# Mutating a minibinder against SlyA

The target is the transcriptional regulator SlyA from Pseudomonas.

Target sequence: MWINTRSIEGDDMDDFSAVGLEPVQLGILLGMAAALKDRLLDRHLLPLGITAGQLKVLRVIRRGENTAVALCRHLCNDSAAMTRMLDRLERKGLIVRIPDDQDQRQVRLALTTQGDAISSMLPTMEVAAMNEFTASLSREELLRLESLLEKMLCAVSPRFGKPRVGP

Starting minibinder: MKPNYEVEFVEENGKEYNVLRGKGKELKLERLDDDTVKYTVDGSEERIITDEDVLKLLEELGMEIV

A model of the two together, with the target as the first chain:
Amino acid sequence: MWINTRSIEGDDMDDFSAVGLEPVQLGILLGMAAALKDRLLDRHLLPLGITAGQLKVLRVIRRGENTAVALCRHLCNDSAAMTRMLDRLERKGLIVRIPDDQDQRQVRLALTTQGDAISSMLPTMEVAAMNEFTASLSREELLRLESLLEKMLCAVSPRFGKPRVGP
Amino acid sequence: MKPNYEVEFVEENGKEYNVLRGKGKELKLERLDDDTVKYTVDGSEERIITDEDVLKLLEELGMEIV
Repeated sequence: MWINTRSIEGDDMDDFSAVGLEPVQLGILLGMAAALKDRLLDRHLLPLGITAGQLKVLRVIRRGENTAVALCRHLCNDSAAMTRMLDRLERKGLIVRIPDDQDQRQVRLALTTQGDAISSMLPTMEVAAMNEFTASLSREELLRLESLLEKMLCAVSPRFGKPRVGP
Repeated sequence: MKPNYEVEFVEENGKEYNVLRGKGKELKLERLDDDTVKYTVDGSEERIITDEDVLKLLEELGMEIV
């Protein structure tokens, strides 16, 4: 059924029931998919001795965004949780804290040799985990799902959430 | 860079775990929660370690990324 959503007053009051899927069920599926995707990534990362959360931090540091403030902005709002994560990564021998040459009140983070080696595996591990997570989908289904998710996200928050990945 | 060991994912009786093989050893790893991992080496008794110690265990077994 196709309707002209702007044809009548109150387009912002339209009911999603015409889509044939309950919005609550979709929300539950999205939440479950995100959590299960991260658990699969964790299982792929365990043979490397790290968790998905730890690897995401290492990736941002490797990219050059290497202060606690930058990490909190990219990964989470909770500075206490980030401090605990950084302490754990340091105890694991994956990062070091270095005083900033320009502002000694800031601390810069650098990967150790082992941290760099492990973080270099990130693309391979994410591909492996996502191949497993999406194994039930054809390539066409996967591309269509990606397109639909992007459409929804861009409509709600055009600027939201795409991390910049760079050298 | 790549590991000097091979990894197999196994599902057995509803449990999922990793088997790492290299350096003449077989390490089985099962994550129990965010902080806790269960392991065996070459069919040993099961032991529990913290997440922080998993990398040390790999290093002790000669399992590294080269």

All structures and binding effects described here are computed, and however reasonable they look, none has been measured.

## The helix and the loops

What happens when Asp51, in the binder's helix, becomes glutamine (Asp51Gln)?

Result: Predicted affinity decreases sharply relative to the starting design, which remains the template, the best design so far. Asp51 forms salt bridges with the target's Arg88 and Lys92 and a hydrogen bond with its Gln54. Glutamine can hydrogen bond but has no charge, and the mutant cannot be placed reliably on the target. These basic residues probably need an acidic partner.

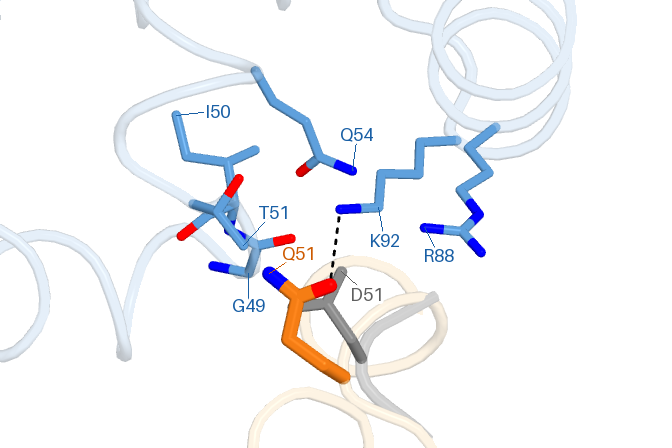
Asp51Gln near the target's Gln54, Arg88 and Lys92, with the old side chain gray, the new one orange and target residues blue. Only one of the repeated predictions is pictured each time, with dashes for its possible hydrogen bonds; some don't hold up in repeat predictions, and the text doesn't count them.

How does the binder take Pro3Phe and Tyr5Val, both in its N-terminal loop?

Result: The pair is predicted to be harmful. In the template, Pro3 rests against the target's Met121, and Tyr5 hydrogen bonds to the backbone of the target's Pro47. Valine has no hydroxyl to offer, and phenylalanine removes proline's rigidity. Either could matter, but the mutant's position is too uncertain to say.

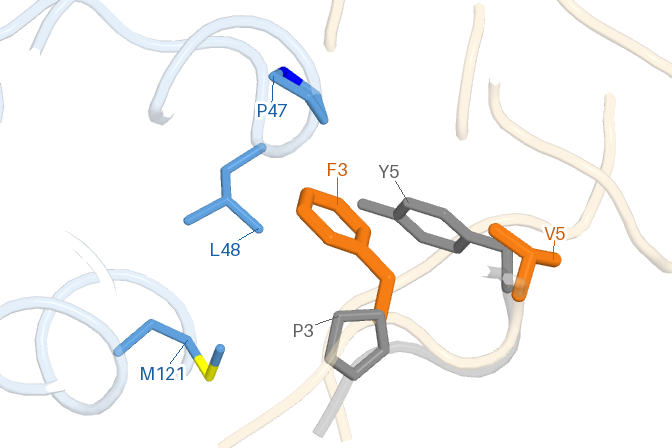
Pro3Phe and Tyr5Val laid onto the template's pose, beside the target's Pro47, Leu48 and Met121.

What about Leu20Tyr in the second strand, with Leu55Asn in the helix?

Result: Predicted affinity decreases. Leu20 normally touches the target's Pro47, while Leu55 nestles among its Gly49, Leu94, Ile118 and Lys92. A small polar amide seems a poor match for that largely greasy patch, though without a dependable model of the complex, tyrosine may share the blame.

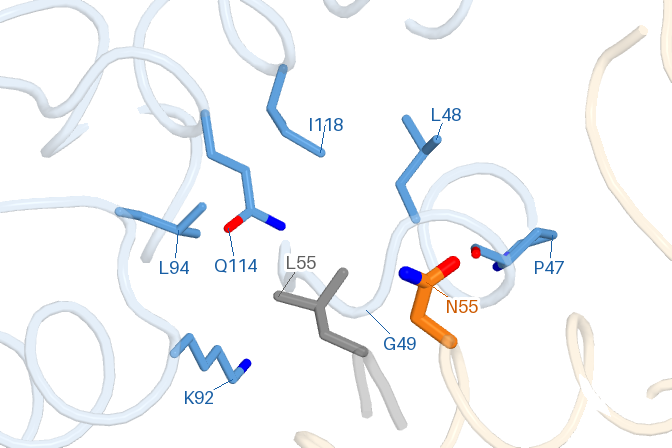
Leu55Asn among the target's Gly49, Lys92, Leu94 and Ile118.

What do the loop mutation Asp35His and the helix mutation Leu55Ile do together?

Result: This combination is predicted to be deleterious. His35 replaces a salt bridge to the target's Arg88 with a hydrogen bond and side-chain contact. Ile55 meets the target's Leu48 in place of leucine's usual partners, and the binder's Tyr5, Val7 and Asn18 lose contacts with the target's Pro47. Isoleucine branches closer to the backbone and may fit differently, but the two mutations cannot be separated.

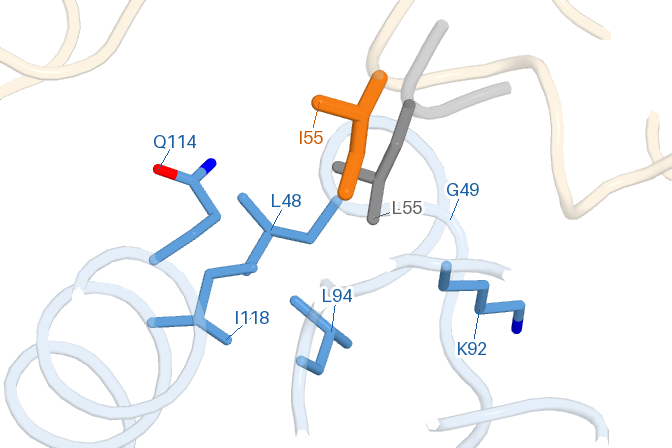
Leu55Ile with the target's Leu48, Gly49, Leu94 and Ile118.

What does Asp35Tyr do on its own?

Result: Predicted affinity falls. The ring lies against the target's Arg88 but cannot form aspartate's salt bridge. The binder's Tyr5 and Glu59 also lose their hydrogen bonds to the target. As histidine also features in a poorer mutant, a negative charge may suit this position better than a ring.

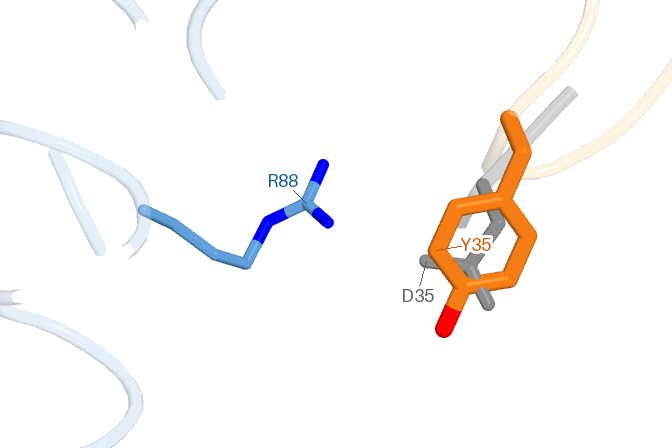
Asp35Tyr next to the target's Arg88.

Does Met1Ile, at the tip of the binder's chain, make a difference?

Result: It is predicted to be neutral, and the template is kept. Met1 leans on the target's Ala117, whereas isoleucine only grazes Ala117, Ser120 and Met121. This terminal contact apparently contributes little.

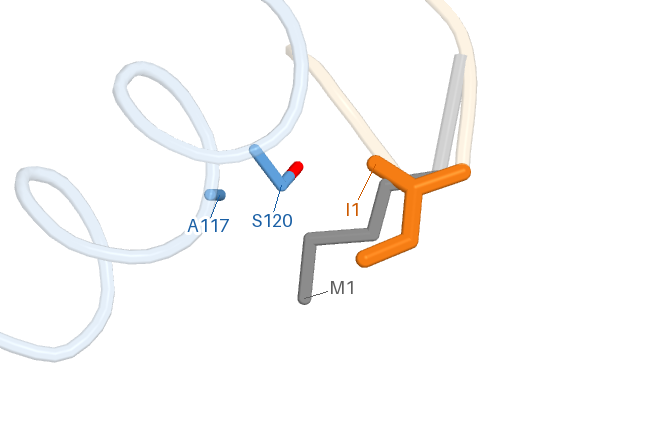
Met1Ile near the target's Ala117 and Ser120.

How do Pro3Lys and Leu55Tyr fare as a pair?

Result: Together they are predicted to be harmful, and no clear binding arrangement emerges. Lysine puts a flexible, charged chain where proline met the target's Met121. Tyrosine brings a large ring and a hydroxyl to the patch around the target's Leu94 and Ile118. Either may disturb a nonpolar contact.

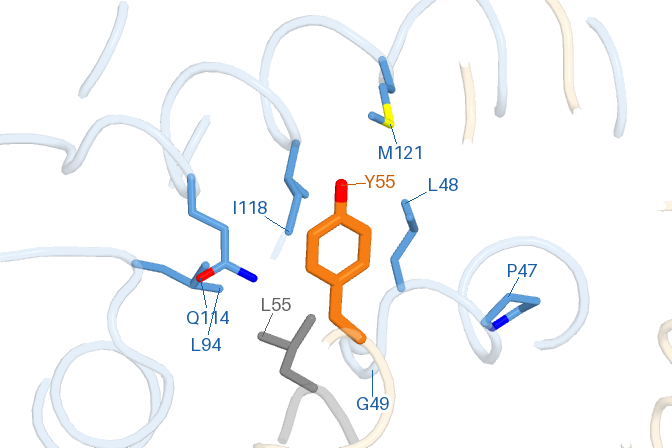
Leu55Tyr with the target's Gly49, Leu94, Gln114 and Ile118.

## Around the target's Leu46 and Pro47

What happens with Asn18Tyr in the binder's second strand and Leu58Tyr in its helix?

Result: Predicted affinity is essentially unchanged, so neither is adopted. Tyr18 keeps asparagine's hydrogen bond to the target's Arg43 backbone and its contact with Pro47, and also lies against Arg43 and Leu46. Tyr58 leaves the target's Leu48 for Pro47 and Gly49, and hydrogen bonds to the Leu46 backbone. There appears to be room for both rings, but the added contact brings no net gain.

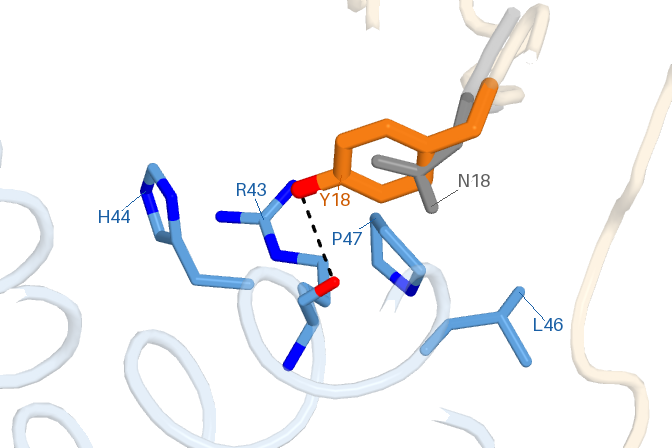
Asn18Tyr beside the target's Arg43, Leu46 and Pro47.

What is the effect of Leu55Lys alone?

Result: Predicted affinity drops. Lysine gives up leucine's contacts and merely brushes the target's Pro47 and Gln114, while the binder's Met1, Pro3 and Tyr5 lose their hold. A positive charge is probably unwelcome in a nonpolar patch bordered by the target's Lys92.

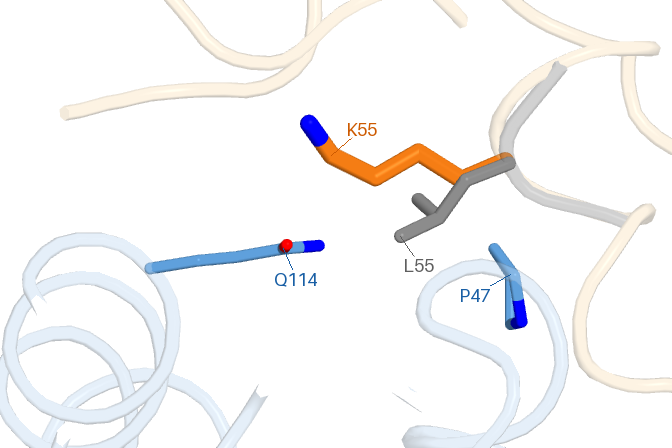
Leu55Lys near the target's Pro47 and Gln114, with the old binder laid onto the new pose.

## The helix and the neighboring strand

What follows from Asp51Asn together with Ile65Thr, near the binder's C-terminus?

Result: The mutant is predicted to be deleterious, and its placement is unresolved. Asparagine keeps aspartate's size but lacks the charge for the target's Arg88 and Lys92, echoing Asp51Gln. Threonine, however, also makes the contact with the target's Leu48, Ala117 and Ile118 smaller and more polar, so both may contribute.

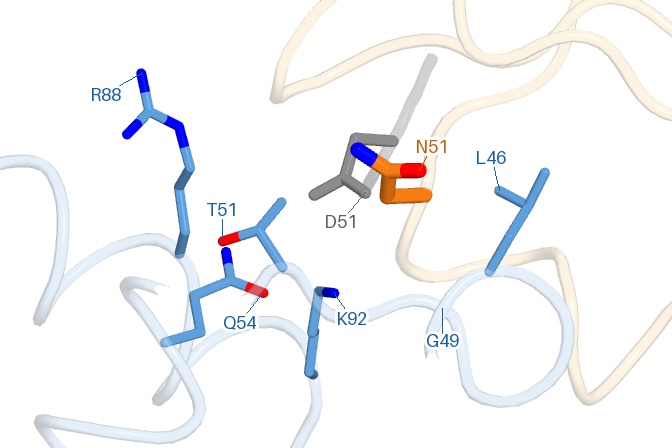
Asp51Asn near the target's Gln54, Arg88 and Lys92.

What if Arg31Phe, in the third strand, accompanies Asp51Tyr?

Result: Predicted affinity decreases steeply. Arg31 lies against the target's Leu46 in the template, but where phenylalanine would sit is unclear, since the mutant has no trustworthy pose. Tyrosine is another uncharged replacement for Asp51, and losing those salt bridges could account for much of the damage.

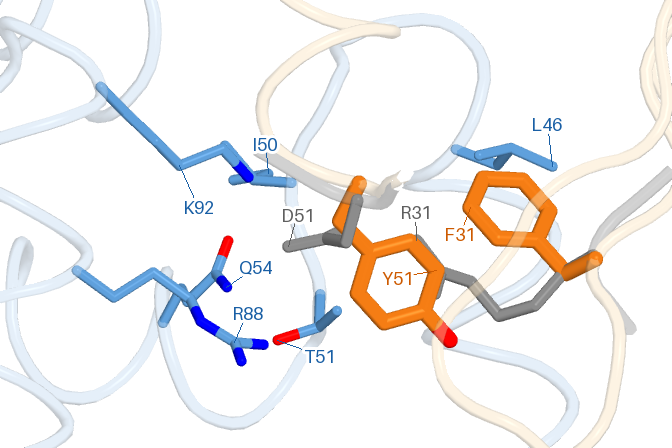
Asp51Tyr and Arg31Phe laid onto the template's pose, near the target's Leu46, Gln54, Arg88 and Lys92.

How does Tyr5Val fare alongside the helix mutation Glu52Tyr?

Result: This pairing is predicted to be harmful, again without a settled model of the complex. Glu52 normally contacts the target's Arg88 and forms a salt bridge with its Arg91. The mutant removes both that charge and the group with which Tyr5 bonds to the target's Pro47. Tyr5Val has now appeared in two poorer mutants, but never alone.

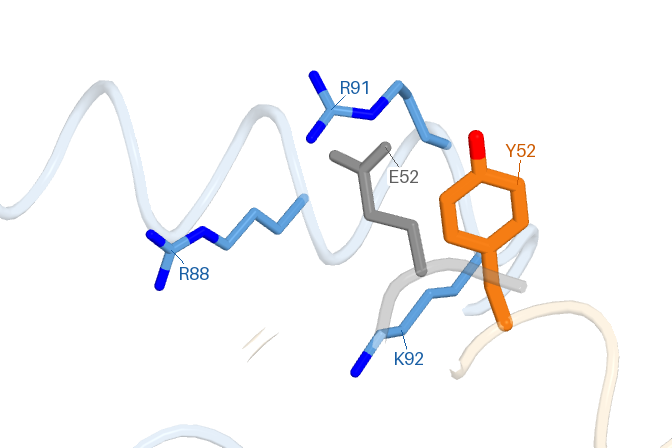
Glu52Tyr with the target's Arg88, Arg91 and Lys92.

What does Leu29Phe do in the binder's third strand?

Result: Predicted affinity decreases. Leu29 sits against the target's Leu46, and phenylalanine is also hydrophobic, but larger and more rigid. It may crowd the interface or the binder's own fold, although the prediction is too uncertain to show either.

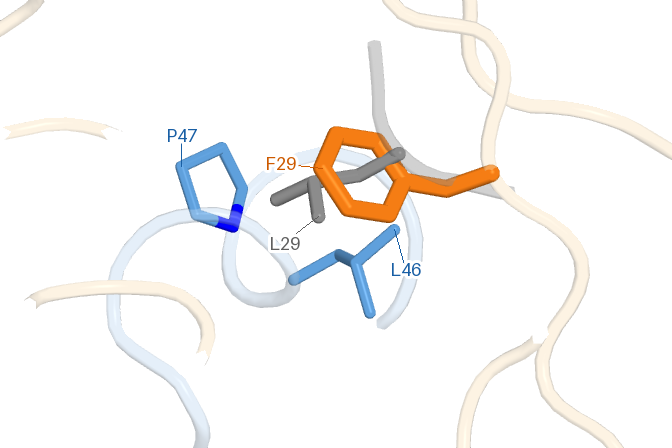
Leu29Phe beside the target's Leu46 and Pro47.

## Polar contacts along the helix and sheet

What comes of reversing a charge in the helix with Glu59Lys?

Result: Predicted affinity increases, and this mutant becomes the template. Glu59 hydrogen bonds to the target's Gln114, whereas lysine makes no lasting contact, and the binder's Leu58 loses touch with the target's Leu48. The contacts do not explain the gain, though they suggest that glutamate's hydrogen bond is dispensable.

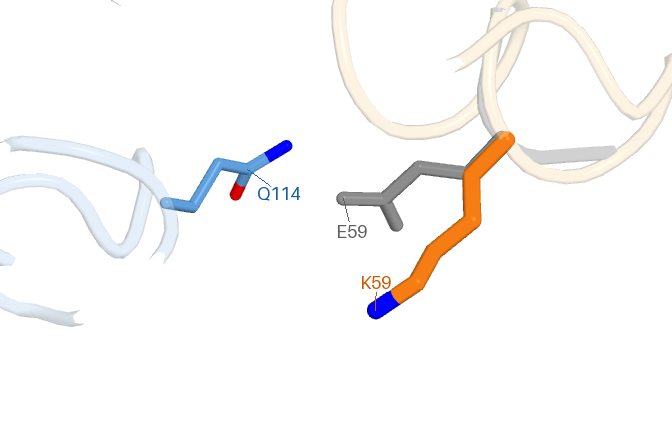
Glu59Lys near the target's Gln114.

On this template, what do Phe9Leu in the first strand and Asp51Glu do?

Result: The pair is predicted to be beneficial, and both are carried forward. Leu9 keeps phenylalanine's contact with the target's Arg43 and adds His44. Glu51 retains aspartate's links to the target's Gln54, Arg88 and Lys92, and its longer chain also touches the target's Thr51. Elsewhere, the binder's Glu16 gains a salt bridge to the target's Arg43, while Asp35 loses its own to Arg88. Neither mutation can be credited alone, but an acid at position 51 again appears compatible with this site.

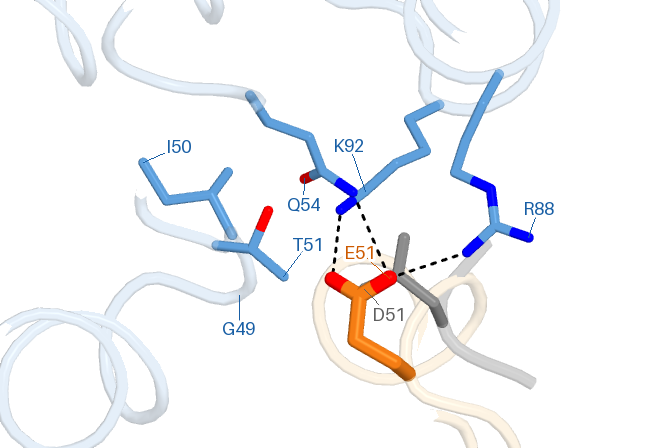
Asp51Glu with the target's Thr51, Gln54, Arg88 and Lys92.

What about Lys2Trp in the N-terminal loop, with Glu16Gln in the second strand?

Result: The mutant is predicted to be harmless but no better, so the template stands. Tryptophan settles against the target's Met121, which lysine hardly reaches. Gln16 still touches the target's Arg43 but loses the salt bridge. A gain and a loss may cancel, or neither may matter much.

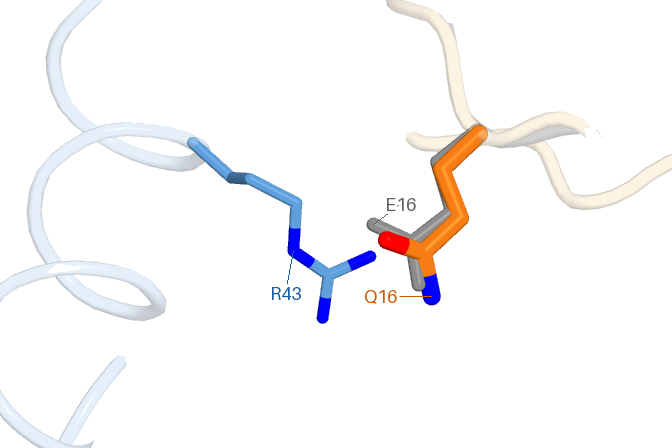
Glu16Gln next to the target's Arg43.

What happens when Glu52Arg reverses another charge in the helix?

Result: Predicted affinity decreases dramatically. In this template, Glu52 forms salt bridges with both Arg88 and Arg91 of the target. Arginine puts a positive charge close to those same residues, and the binder's Glu51 loses its hydrogen bond to the target's Gln54. Attraction most likely turns into repulsion.

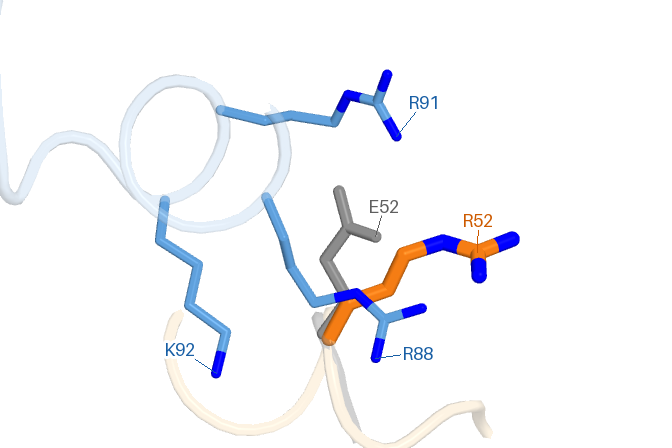
Glu52Arg facing the target's Arg88, Arg91 and Lys92.

## The helix near the target's Gln114 and Ile118

How does the binder respond to Leu55Phe?

Result: The mutation is predicted to be deleterious. Phenylalanine keeps leucine's contacts with the target's Gly49, Lys92, Leu94 and Ile118, but misses Gln114. The binder's Glu51 also loses its bonds to the target's Gln54 and Arg88. The larger ring may nudge the helix out of place, suggesting that shape matters here as well as hydrophobicity.

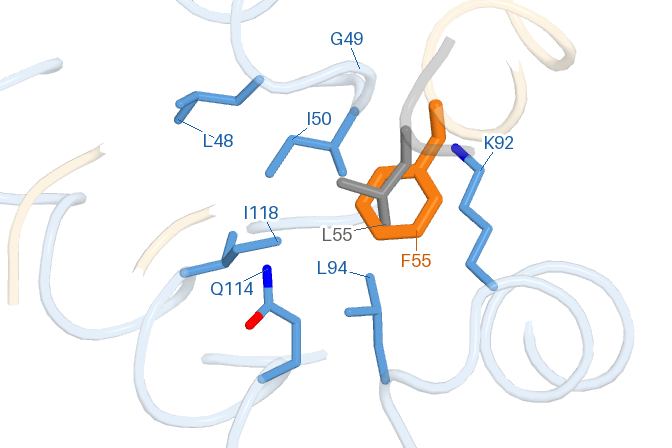
Leu55Phe among the target's Gly49, Lys92, Leu94, Gln114 and Ile118.

What do the adjacent helix mutations Leu58Ile and Lys59Thr do?

Result: Together they are predicted to be helpful, and both enter the template. Ile58 rests on the target's Pro47, where leucine's partner was Leu48. Thr59 hydrogen bonds to the target's Gln114, which lysine scarcely touches, while the binder's Glu52 and Leu55 lose contact with the target's Lys92. Glu59 made a hydrogen bond to Gln114 too and was outdone by lysine, so that bond alone is an unconvincing explanation. Either mutation could be responsible.

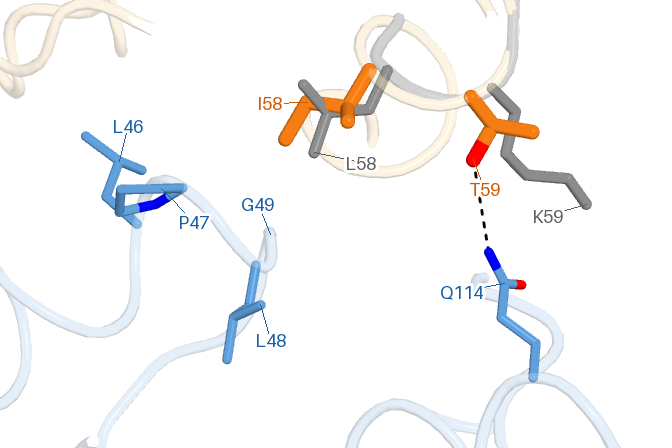
Leu58Ile and Lys59Thr near the target's Pro47, Leu48 and Gln114.

## What SlyA wants from a binder

The best design differs from the start by Phe9Leu, Asp51Glu, Leu58Ile and Glu59Thr. Its predicted affinity is far higher, and its interface is modelled with confidence.

Final minibinder: MKPNYEVELVEENGKEYNVLRGKGKELKLERLDDDTVKYTVDGSEERIITEEDVLKLITELGMEIV

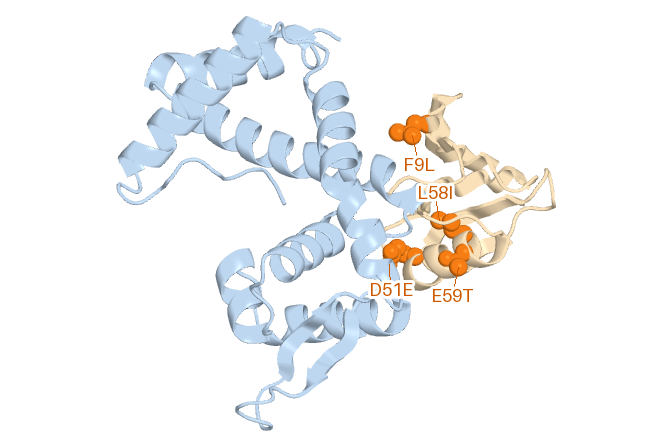
The final complex, with the target pale blue, the binder pale orange and side chains that differ from the start as orange spheres.

Above all, the predictions favor acidic residues at binder positions 51 and 52, facing the target's Arg88, Arg91 and Lys92. Glutamine at 51 and arginine at 52 each cause a large predicted loss. Aspartate is also preferred over the rings tried at 35, and its salt bridge to the target's Arg88 is back in the final model.

They also favor moderately sized aliphatic side chains at the nonpolar contacts: Leu55 against the target's Leu94 and Ile118, and Leu29 against its Leu46. Phenylalanine at either position and lysine at 55 are best avoided. The binder's Pro3, Tyr5, Leu20, Arg31 and Ile65 are worth keeping provisionally, since they were changed only in poorer double mutants.

The edges appear more forgiving, with substitutions tolerated at binder position 1 and, in pairs, at 2, 16 and 18. At 59, lysine is favored over glutamate, and the best design combines Thr59 with Ile58 and Leu9. Throughout, the predictions reward matched charge and shape more reliably than added bulk.